The surface this binder covers is part helix and part strand: one face of a target helix that mixes greasy side chains with arginines, and beside it the edge of a strand whose exposed backbone can take hydrogen bonds. The target is a BolA family transcriptional regulator from Rhodobacterales, and the binder is a nanobody, numbered here straight along the chain. Everything below, structures and gains or losses in binding alike, is a computational model's prediction, and none of it was observed at the bench.

Target sequence: MQVRLIIQNKLEKVFKPHTLNVIDESYKHVGHIGYRPEGETHFRVEMKSTAFKGLNRLEMQRQVFKVLKNEMNNQIHALSLHLSE
Starting nanobody: QVQLQQSGGGLVQAGGSLRLSCAASGRTSSLKIMGWFRQAPGKEREFVGGIYLNKTRPTYADSVRGRFTISRDDAKATVYLQMNSLKPEDTAVYYCATSSEWLDLRYPESYAIWGQGTQVTVSS

Predicted starting complex, target first:
Amino acid sequence: MQVRLIIQNKLEKVFKPHTLNVIDESYKHVGHIGYRPEGETHFRVEMKSTAFKGLNRLEMQRQVFKVLKNEMNNQIHALSLHLSE
Amino acid sequence: QVQLQQSGGGLVQAGGSLRLSCAASGRTSSLKIMGWFRQAPGKEREFVGGIYLNKTRPTYADSVRGRFTISRDDAKATVYLQMNSLKPEDTAVYYCATSSEWLDLRYPESYAIWGQGTQVTVSS
């Protein structure tokens, strides 16, 4: 299963978002240091969910990174988050 | 229990290069992220680049991509910022920062511990 879909499924299950976009941004790192890009290593998440009601940005981030802990240990090299209620 | 000591910086002509250092001391094994930020007078603190410490590939702000490079010496618990092709608009106080949590590298609130700051001045 693609890393993007793993992220999407996990976030949908936990946050029940009304909008969710998981964007592979690995293309921004093509050609650096001579390595071939692995694809699916740099992601941007745009998510709106009522689960974030009353939370500041740091608190929202903590919830998302807690859910994606395994992926941060393995496949994800960088994760940027655009979160709101 | 963790402290960041910055070194490097100074005055350089446009087109020149500088390398900044950020050495962590104390209980460094728990650190998850390191970031570089900069702040020019009268402006907000701006993300420059950062890295998740379990990974090898940094993330950079668009304004510095291709000109700045983050590297590491894990034995010295030190992160470097190599700045090439410097422009007058790169003039700022540069800060390194770290946290023991995995968080979004781009936001200052993600970082619990900050270095003291190093002035970089690029003359035209």
């Amino acid at each position: 299963m693609q890393v993007r879909l793993i992220i999407q499924n996990k976030l949908e299950k936990v946050f029940k978002p009304h909008t969710l976009n998981v964007i592979d941004e690995s293309y921004k790192h093509v050609g650096h240091i001579g390595y071939r890009p692995e694809g699916e290593t740099h992601f941007r998440v745009e998510m709106k969910s009522t689960a974030f009601k009353g939370l500041n940005r740091l608190e929202m981030q903590r919830q998302v990174f807690k859910v994606l802990k395994n992926e941060m240990n393995n496949q994800i090299h960088a994760l940027s988050l655009h979160l709101s209620e | 229990q963790v402290q960041l000591q910055q070194s490097g910086g100074g005055l350089v002509q446009a087109g020149g290069s500088l390398r900044l250092s950020c050495a962590a001391s104390g209980r460094t094994s728990s650190l998850k992220i390191m970031g570089w930020f900069r702040q020019a007078p009268g402006k907000e603190r701006e993300f420059v680049g950062g890295i998740y410490l379990n990974k090898t590939r940094p993330t950079y702000a668009d304004s510095v991509r291709g000109r700045f490079t983050i590297s590491r010496d894990d034995a010295k618990a030190t992160v470097y910022l190599q700045m090439n092709s410097l422009k007058p608009e790169d003039t700022a106080v540069y800060y390194c920062a770290t946290s023991s949590e995995w968080l979004d590298l781009r936001y200052p609130e993600s970082y619990a511990i900050w270095g003291q700051g190093t002035q970089v001045t690029v003359s035209s």

In the starting model, two nanobody loops do the work. From CDR2, Tyr52 lies on the target's Phe65, Met72 and Ala78, while Asn54 and Lys55 reach backbone groups around the target's Met72 to Ile76. From CDR3, Glu101 pairs with the target's Arg62 and Glu109 with its Arg57. Between them, Trp102 and Leu103 cover the helix, and Asp104, Arg106 and Tyr107 bond to the backbone of the target's Leu81. Each mutant below is compared with the parent sequence, meaning the best design up to that point.

First, E109H, late in CDR3. The mutant shows poorer predicted binding. In the parent sequence, Glu109 forms a salt bridge with the target's Arg57; the histidine only grazes the target's Leu58. The binder's Arg106 also loses its contacts with the target's Ser80 and Leu81. The likely reason is charge: histidine has no negative charge to offer an arginine. The parent sequence stays as it was.

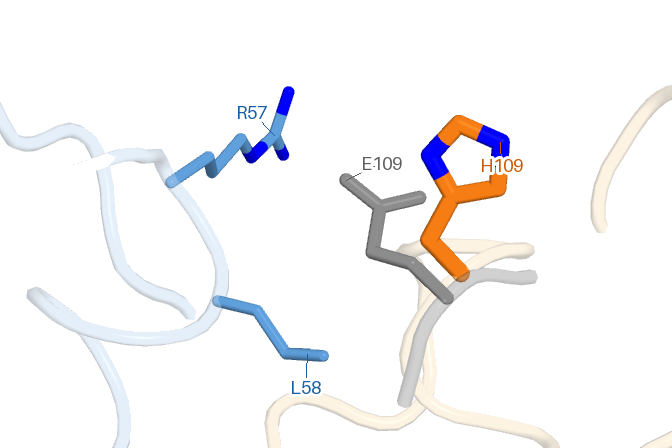
Close-up of E109H, with the old side chain in gray, the new one in orange and the target's Arg57 and Leu58 in blue. Dashes in these pictures mark polar contacts in a single prediction; the text counts only contacts that most of the models share.

Next, the double mutant Y52D/N54Y in CDR2. Predicted outcome: loss of affinity. Tyr52 had been resting on the target's Phe65, Met72 and Ala78, with its side chain bonded to the backbone of Leu79; Asp52 makes only slight contact with Met72 and His77. Asn54 had held the backbone of the target's Met72, and Tyr54 finds no lasting partner. The binder's Lys55 also drops one bond, to Asn74. A small charged group is probably a poor substitute for an aromatic ring on a greasy patch, but the two replacements came together, so the loss can't be divided between them. Neither is kept.

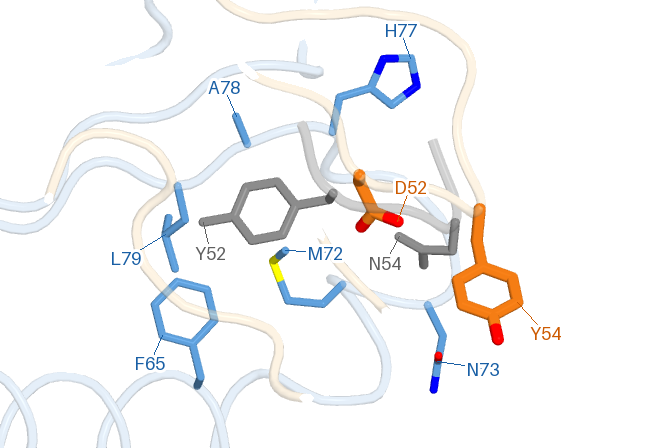
Close-up of Y52D/N54Y, with the target's Phe65, Met72, Asn73, His77, Ala78 and Leu79.

Now T59Y/L103F, one replacement at the end of CDR2 and one in the middle of CDR3. Carrying both, the binder is predicted to form a stronger interaction with the target than the parent sequence does. Thr59 had only brushed the target's His42 and Ala78, whereas Tyr59 lies against His29 and Ala78. Phe103 still covers the target's Leu58 and Arg62, though it gives up Leu103's contact with Gln61. Elsewhere, the binder's Arg57 and Arg106 gain hydrogen bonds to the target's Thr41 and His82, while Tyr107 and Ser110 each lose one. Extra aromatic surface may be what helps, but nothing here separates the two replacements. Both are carried forward.

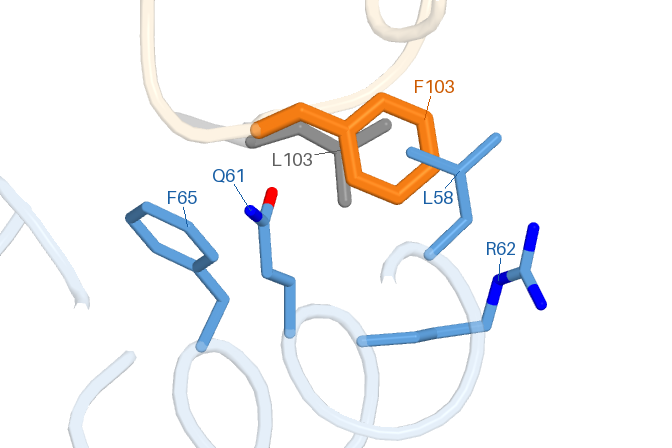
Close-up of L103F, with the target's Leu58, Gln61, Arg62 and Phe65.

R106F, also in CDR3: this mutant probably binds much less strongly, according to the model. Arg106 packs against the target's Ser80 and hydrogen-bonds to His82 and to the backbone of Leu81. Phe106 retains just a light touch on Ser80. Some CDR2 contacts slip too, including Tyr52 on the target's Phe65, and small gains at the target's Asn73 and Gln61 don't make up for it. The simplest inference is polarity: phenylalanine can't form the side-chain hydrogen bonds that arginine made along this strand. Arg106 stays.

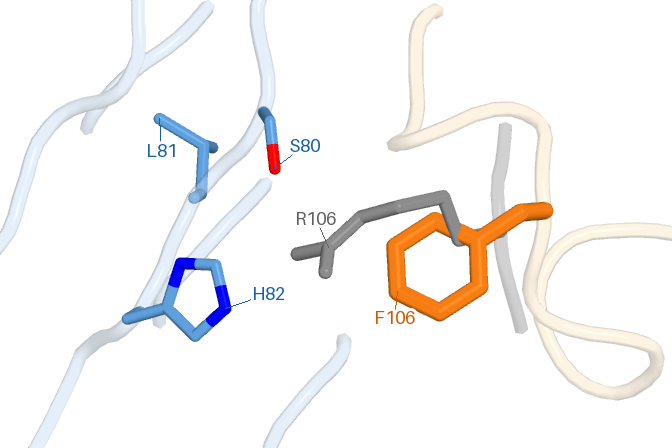
Close-up of R106F, with the target's Ser80, Leu81 and His82.

S99N comes at the start of CDR3. Predicted binding improves with this replacement. The contacts don't say why: neither Ser99 nor Asn99 has a steady contact with the target, and the only listed change is a loss, the hydrogen bond from the binder's Arg57 to the target's Thr41. An effect within the loop itself is conceivable, but the model's contacts don't show one. Asn99 joins the parent sequence all the same.

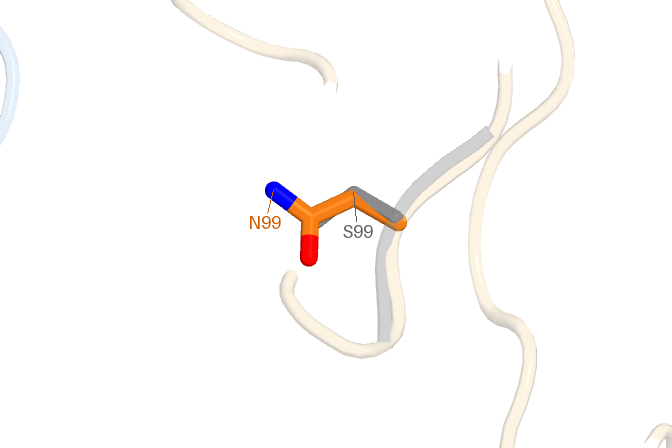
Close-up of S99N, where no target residue is close enough to be drawn.

Then Y52R/Y107G, which changes a tyrosine in each of the two main loops. Affinity for the target: much worse, by prediction. In the parent sequence Tyr52 covers the target's Phe65, Met72 and Ala78 and bonds to the backbone of Leu79, while Tyr107 lies on the target's Arg57. For the mutant, the model can't settle on a trustworthy placement, so its new contacts can't be read. A charged side chain at 52 suits that greasy patch badly, and glycine has no side chain to cover Arg57, so either change could plausibly hurt. Both tyrosines remain.

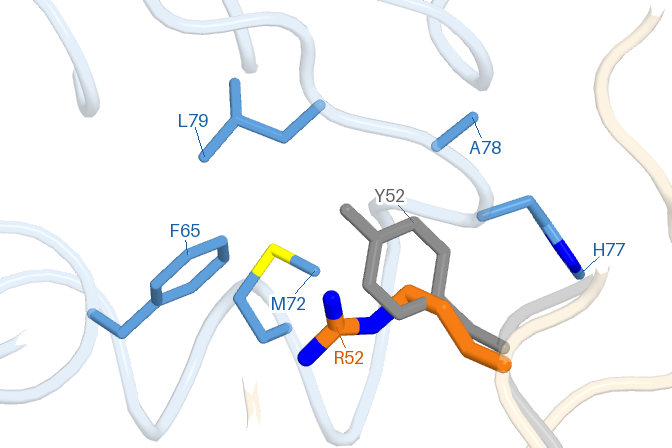
Close-up of Y52R, with the target's Phe65, Met72, His77, Ala78 and Leu79.

F103T, in mid-CDR3: the mutant shows much poorer predicted binding. Phe103 sits on the target's Leu58 and Arg62, and no reliable position emerges for the threonine. Threonine is smaller and more polar, so it probably covers too little of Leu58. This was a single replacement, so the predicted loss does belong to position 103. The parent sequence keeps its phenylalanine.

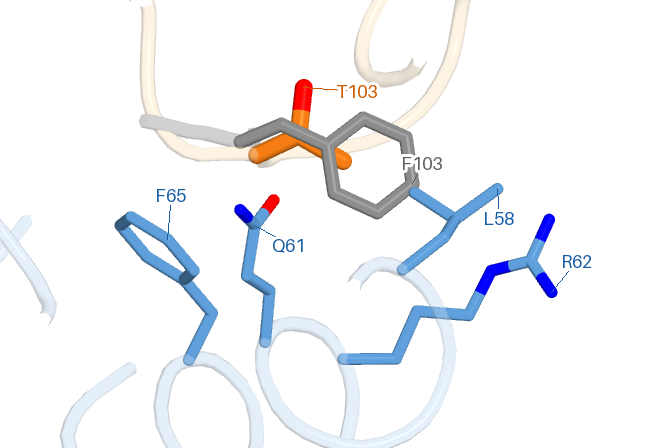
Close-up of F103T, with the target's Leu58, Gln61, Arg62 and Phe65.

Y107R, a few residues further along CDR3. Predicted outcome: a large loss of affinity. Tyr107 packs on the target's Arg57. The new arginine does gain a side-chain hydrogen bond to the backbone of the target's Leu81, but it also puts a positive charge close to that positive Arg57. Around it, contacts reshuffle: the binder's Tyr52 and Arg65 pick up the target's His77 and His29, while its Glu109 lets go of Leu58. Losing the aromatic cover and adding like charge is the probable cause, and one new hydrogen bond doesn't rescue it. Tyr107 stays.

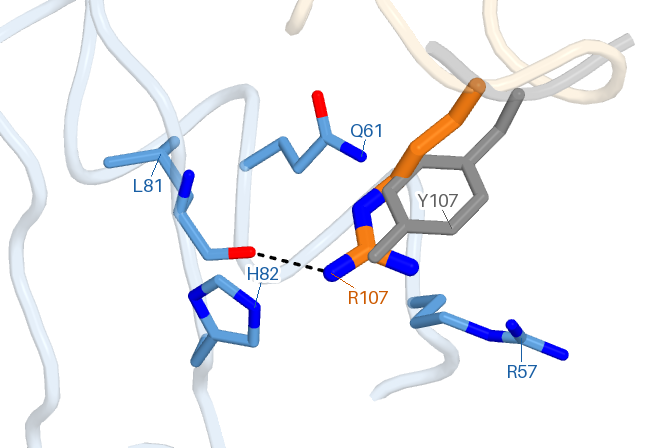
Close-up of Y107R, with the target's Arg57, Gln61, Leu81 and His82.

F103Q puts a long polar side chain in mid-CDR3. Carrying it, the binder is predicted to interact far more weakly than the parent sequence. Gln103 still lies on the target's Leu58 and even gains a hydrogen bond to Gln61, but it loses Phe103's packing on Arg62. Next door, the binder's Asp104 loses its backbone hydrogen bond to Gln61 and its contact with Ser80. Since glutamine isn't a small residue, polarity looks like the problem here: a hydrogen bond in place of greasy, aromatic cover seems a bad trade. Phe103 is retained.

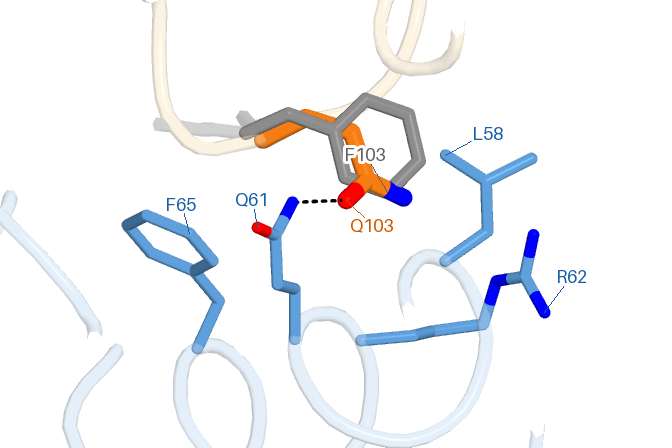
Close-up of F103Q, with the target's Leu58, Gln61, Arg62 and Phe65.

R57P is in CDR2. This mutant probably binds much less strongly, the model says. The binder's Arg57 lies against the target's Glu38, His42 and His77, though it also sits near the like-charged Arg36. Pro57 shifts to the target's Ile33, Gly34 and His77, so it isn't short of contacts of its own. The telling change is at the binder's Lys55, which loses all three of its hydrogen bonds to the target's backbone, at Met72, Asn74 and Ile76. That knock-on loss is the likeliest explanation. Arg57 stays in the binder.

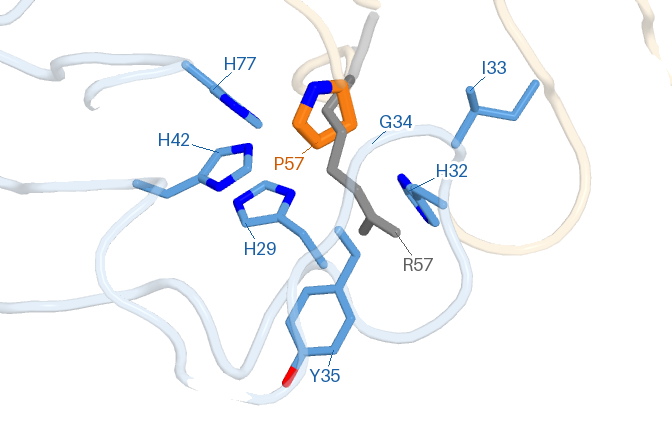
Close-up of R57P, with the target's His29, His32, Ile33, Gly34, Tyr35, His42 and His77.

W102F swaps one aromatic for a smaller one in CDR3. Predicted binding worsens, and by a lot. In the parent sequence Trp102 spreads over the target's Phe65, Lys69 and Met72; Phe102 reaches only Phe65. Both side chains are aromatic and greasy, so size is the natural inference: the smaller ring can't cover the same stretch of helix. Trp102 remains in place.

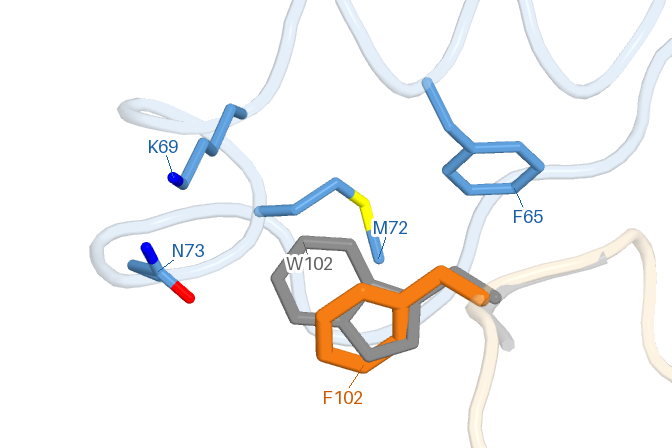
Close-up of W102F, with the target's Phe65, Lys69, Met72 and Asn73.

S110R, at the far end of CDR3. Affinity for the target: predicted to be far worse. Ser110 makes only light contact with the target's Leu58 and Gln61, so there was little to lose. The arginine has no dependable modelled position, which leaves its contacts unknown. It is much bulkier, though, and brings positive charge to a region where the target already has Arg57 and Arg62, so crowding or repulsion is a fair guess. The serine stays.

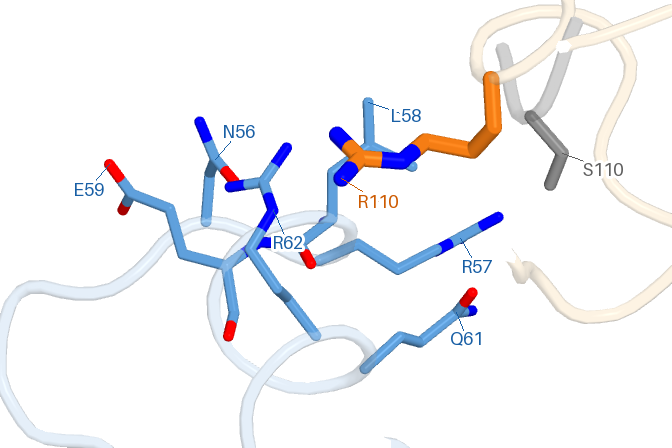
Close-up of S110R, laid onto the earlier design's pose, with the target's Asn56, Arg57, Leu58, Glu59, Gln61 and Arg62.

F103A/Y107E makes two replacements in CDR3. The double mutant shows much poorer predicted binding. Phe103 had covered the target's Leu58 and Arg62, and Tyr107 its Arg57; the model gives no firm placement for either new residue. Alanine is probably too small for the first job. Glutamate at 107 could in principle attract Arg57, yet any such attraction doesn't save the pair. How much each replacement costs can't be told from this mutant. Neither is taken up.

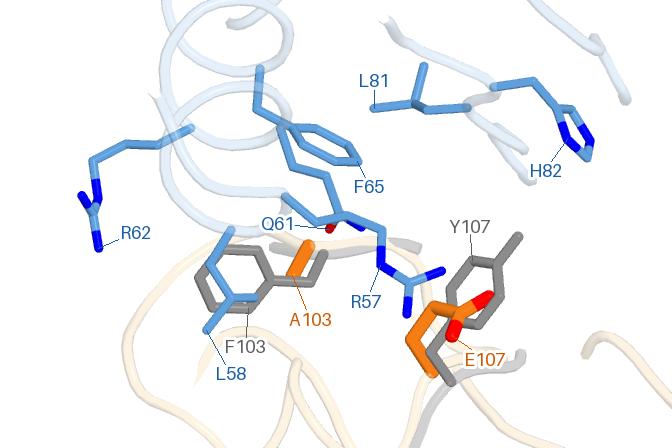
Close-up of F103A/Y107E, with the target's Arg57, Leu58, Gln61, Arg62, Phe65, Leu81 and His82.

D104T, right beside Phe103. Predicted outcome: a large loss of affinity. Asp104 does several things at once: its backbone hydrogen-bonds to the target's Gln61, its side chain bonds to the backbone of Leu81, and it packs on Ser80. With threonine, the model offers no pose worth reading. Threonine lacks the negative charge, which may leave it a weaker partner for the strand's backbone. Asp104 is kept.

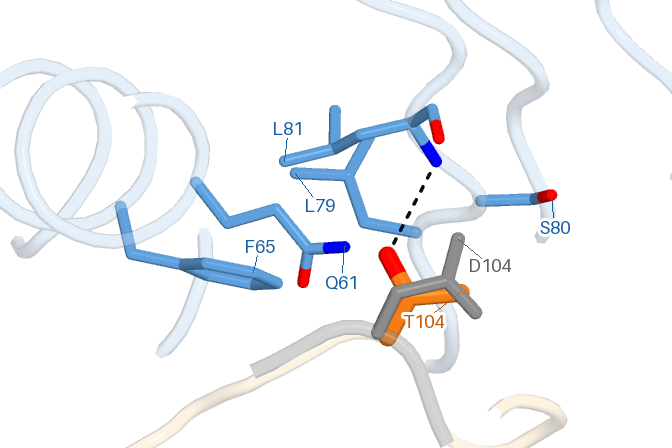
Close-up of D104T, with the target's Gln61, Phe65, Leu79, Ser80 and Leu81.

Y52F/K55N returns to CDR2. Carrying this pair, the binder is predicted to hold the target less strongly than the parent sequence does. Phe52 keeps all of Tyr52's packing, on the target's Phe65, Met72 and Ala78, but loses the hydrogen bond to the backbone of Leu79. Asn55 swaps three such bonds, to Met72, Asn74 and Ile76, for a single one to His77. Fewer polar links to the target's backbone would fit the result, though the share of each replacement is unknown. The parent sequence is unchanged.

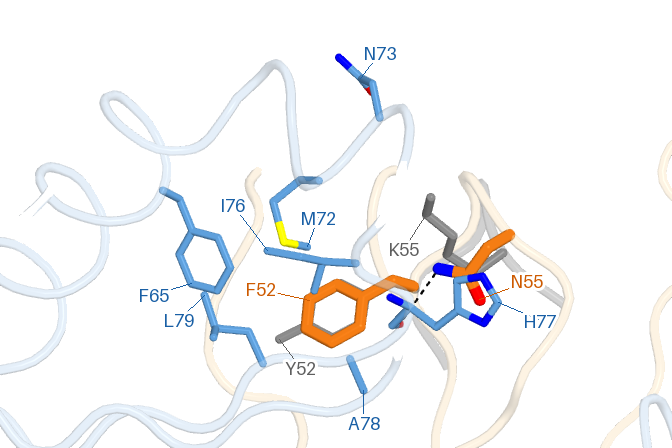
Close-up of Y52F/K55N, with the target's Phe65, Met72, Asn73, Ile76, His77, Ala78 and Leu79.

S110A trims the end of CDR3. This mutant probably binds much more strongly, in the model's view. The direct change is tiny: Ser110 had brushed the target's Leu58 and Gln61, and Ala110 only brushes Leu58. Further off, the backbones of the binder's Arg57 and Tyr60 gain hydrogen bonds to the target's His77 and His29. A small nonpolar group may sit more easily beside Leu58, but contacts this slight don't really account for so large a predicted gain. Ala110 goes into the parent sequence.

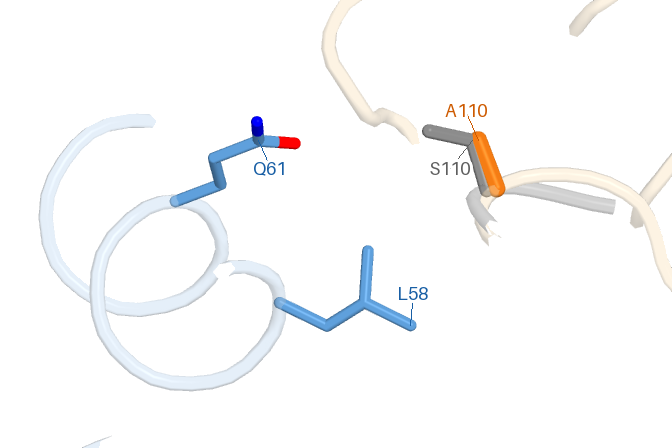
Close-up of S110A, with the target's Leu58 and Gln61.

P58I, near the end of CDR2. Predicted binding with this replacement worsens greatly. The backbone of Pro58 hydrogen-bonds to the target's His42, and Ile58 manages just a glancing contact with His42 and Ile33. Nearby, the binder's Tyr52 comes off the target's Phe65, and Lys55 loses its bonds to Met72 and Ile76 while gaining one to Asn73. The disturbance of these neighbors probably matters more than any greasy surface isoleucine adds. Pro58 stays.

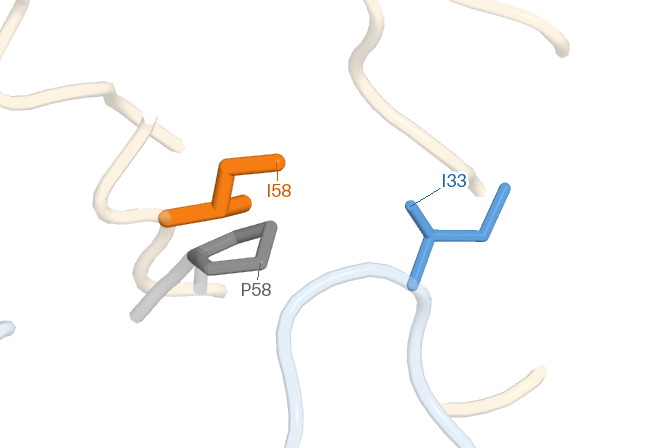
Close-up of P58I, with the target's Ile33.

The best design overall is therefore the starting nanobody with T59Y, L103F, S99N and S110A, and it is predicted to bind far better than the start.

Final nanobody: QVQLQQSGGGLVQAGGSLRLSCAASGRTSSLKIMGWFRQAPGKEREFVGGIYLNKTRPYYADSVRGRFTISRDDAKATVYLQMNSLKPEDTAVYYCATNSEWFDLRYPEAYAIWGQGTQVTVSS

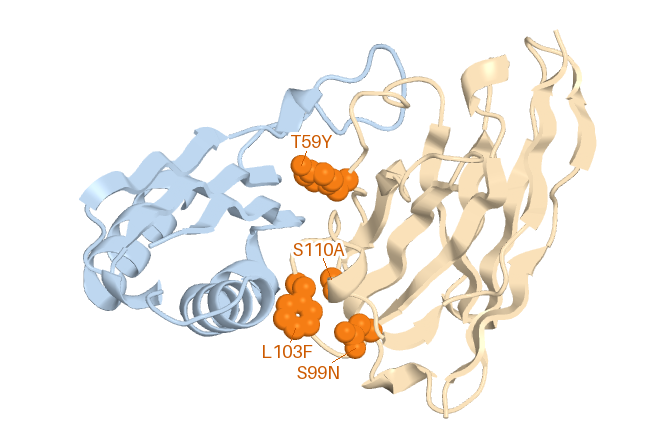
The whole final complex, with the target in pale blue, the binder in pale orange and the side chains that differ from the start as orange spheres.

So what does this target want, going by the predictions? On the helix, it favors broad, greasy cover. Position 102 wants tryptophan, as even phenylalanine falls well short. Position 103 wants a large hydrophobic side chain: threonine and glutamine each cost a lot, and alanine fails in a pair. Phenylalanine arrived there alongside T59Y, so its edge over leucine isn't proven. Position 107 wants tyrosine over the target's Arg57; arginine is clearly poor there, while glycine and glutamate were only tried in pairs. Glutamate at 109 supplies the negative charge that the same Arg57 favors.

Along the strand, the predictions favor side chains that can hydrogen-bond: aspartate at 104 and arginine at 106. In CDR2, keep Tyr52 for both its ring and its polar bond, and Lys55 for its reach to the target's backbone, remembering that both were tested only in pairs. Keep Arg57 and Pro58 too, since replacing either one upsets Lys55's bonds. Tyrosine at 59 looks useful, but it was never tested alone. At 110, stay small: alanine beats serine, and arginine does badly. Asparagine at 99 helps for reasons the contacts don't reveal. Above all, avoid small or polar stand-ins for the aromatics on the helix, and avoid adding positive charge beside the target's Arg57.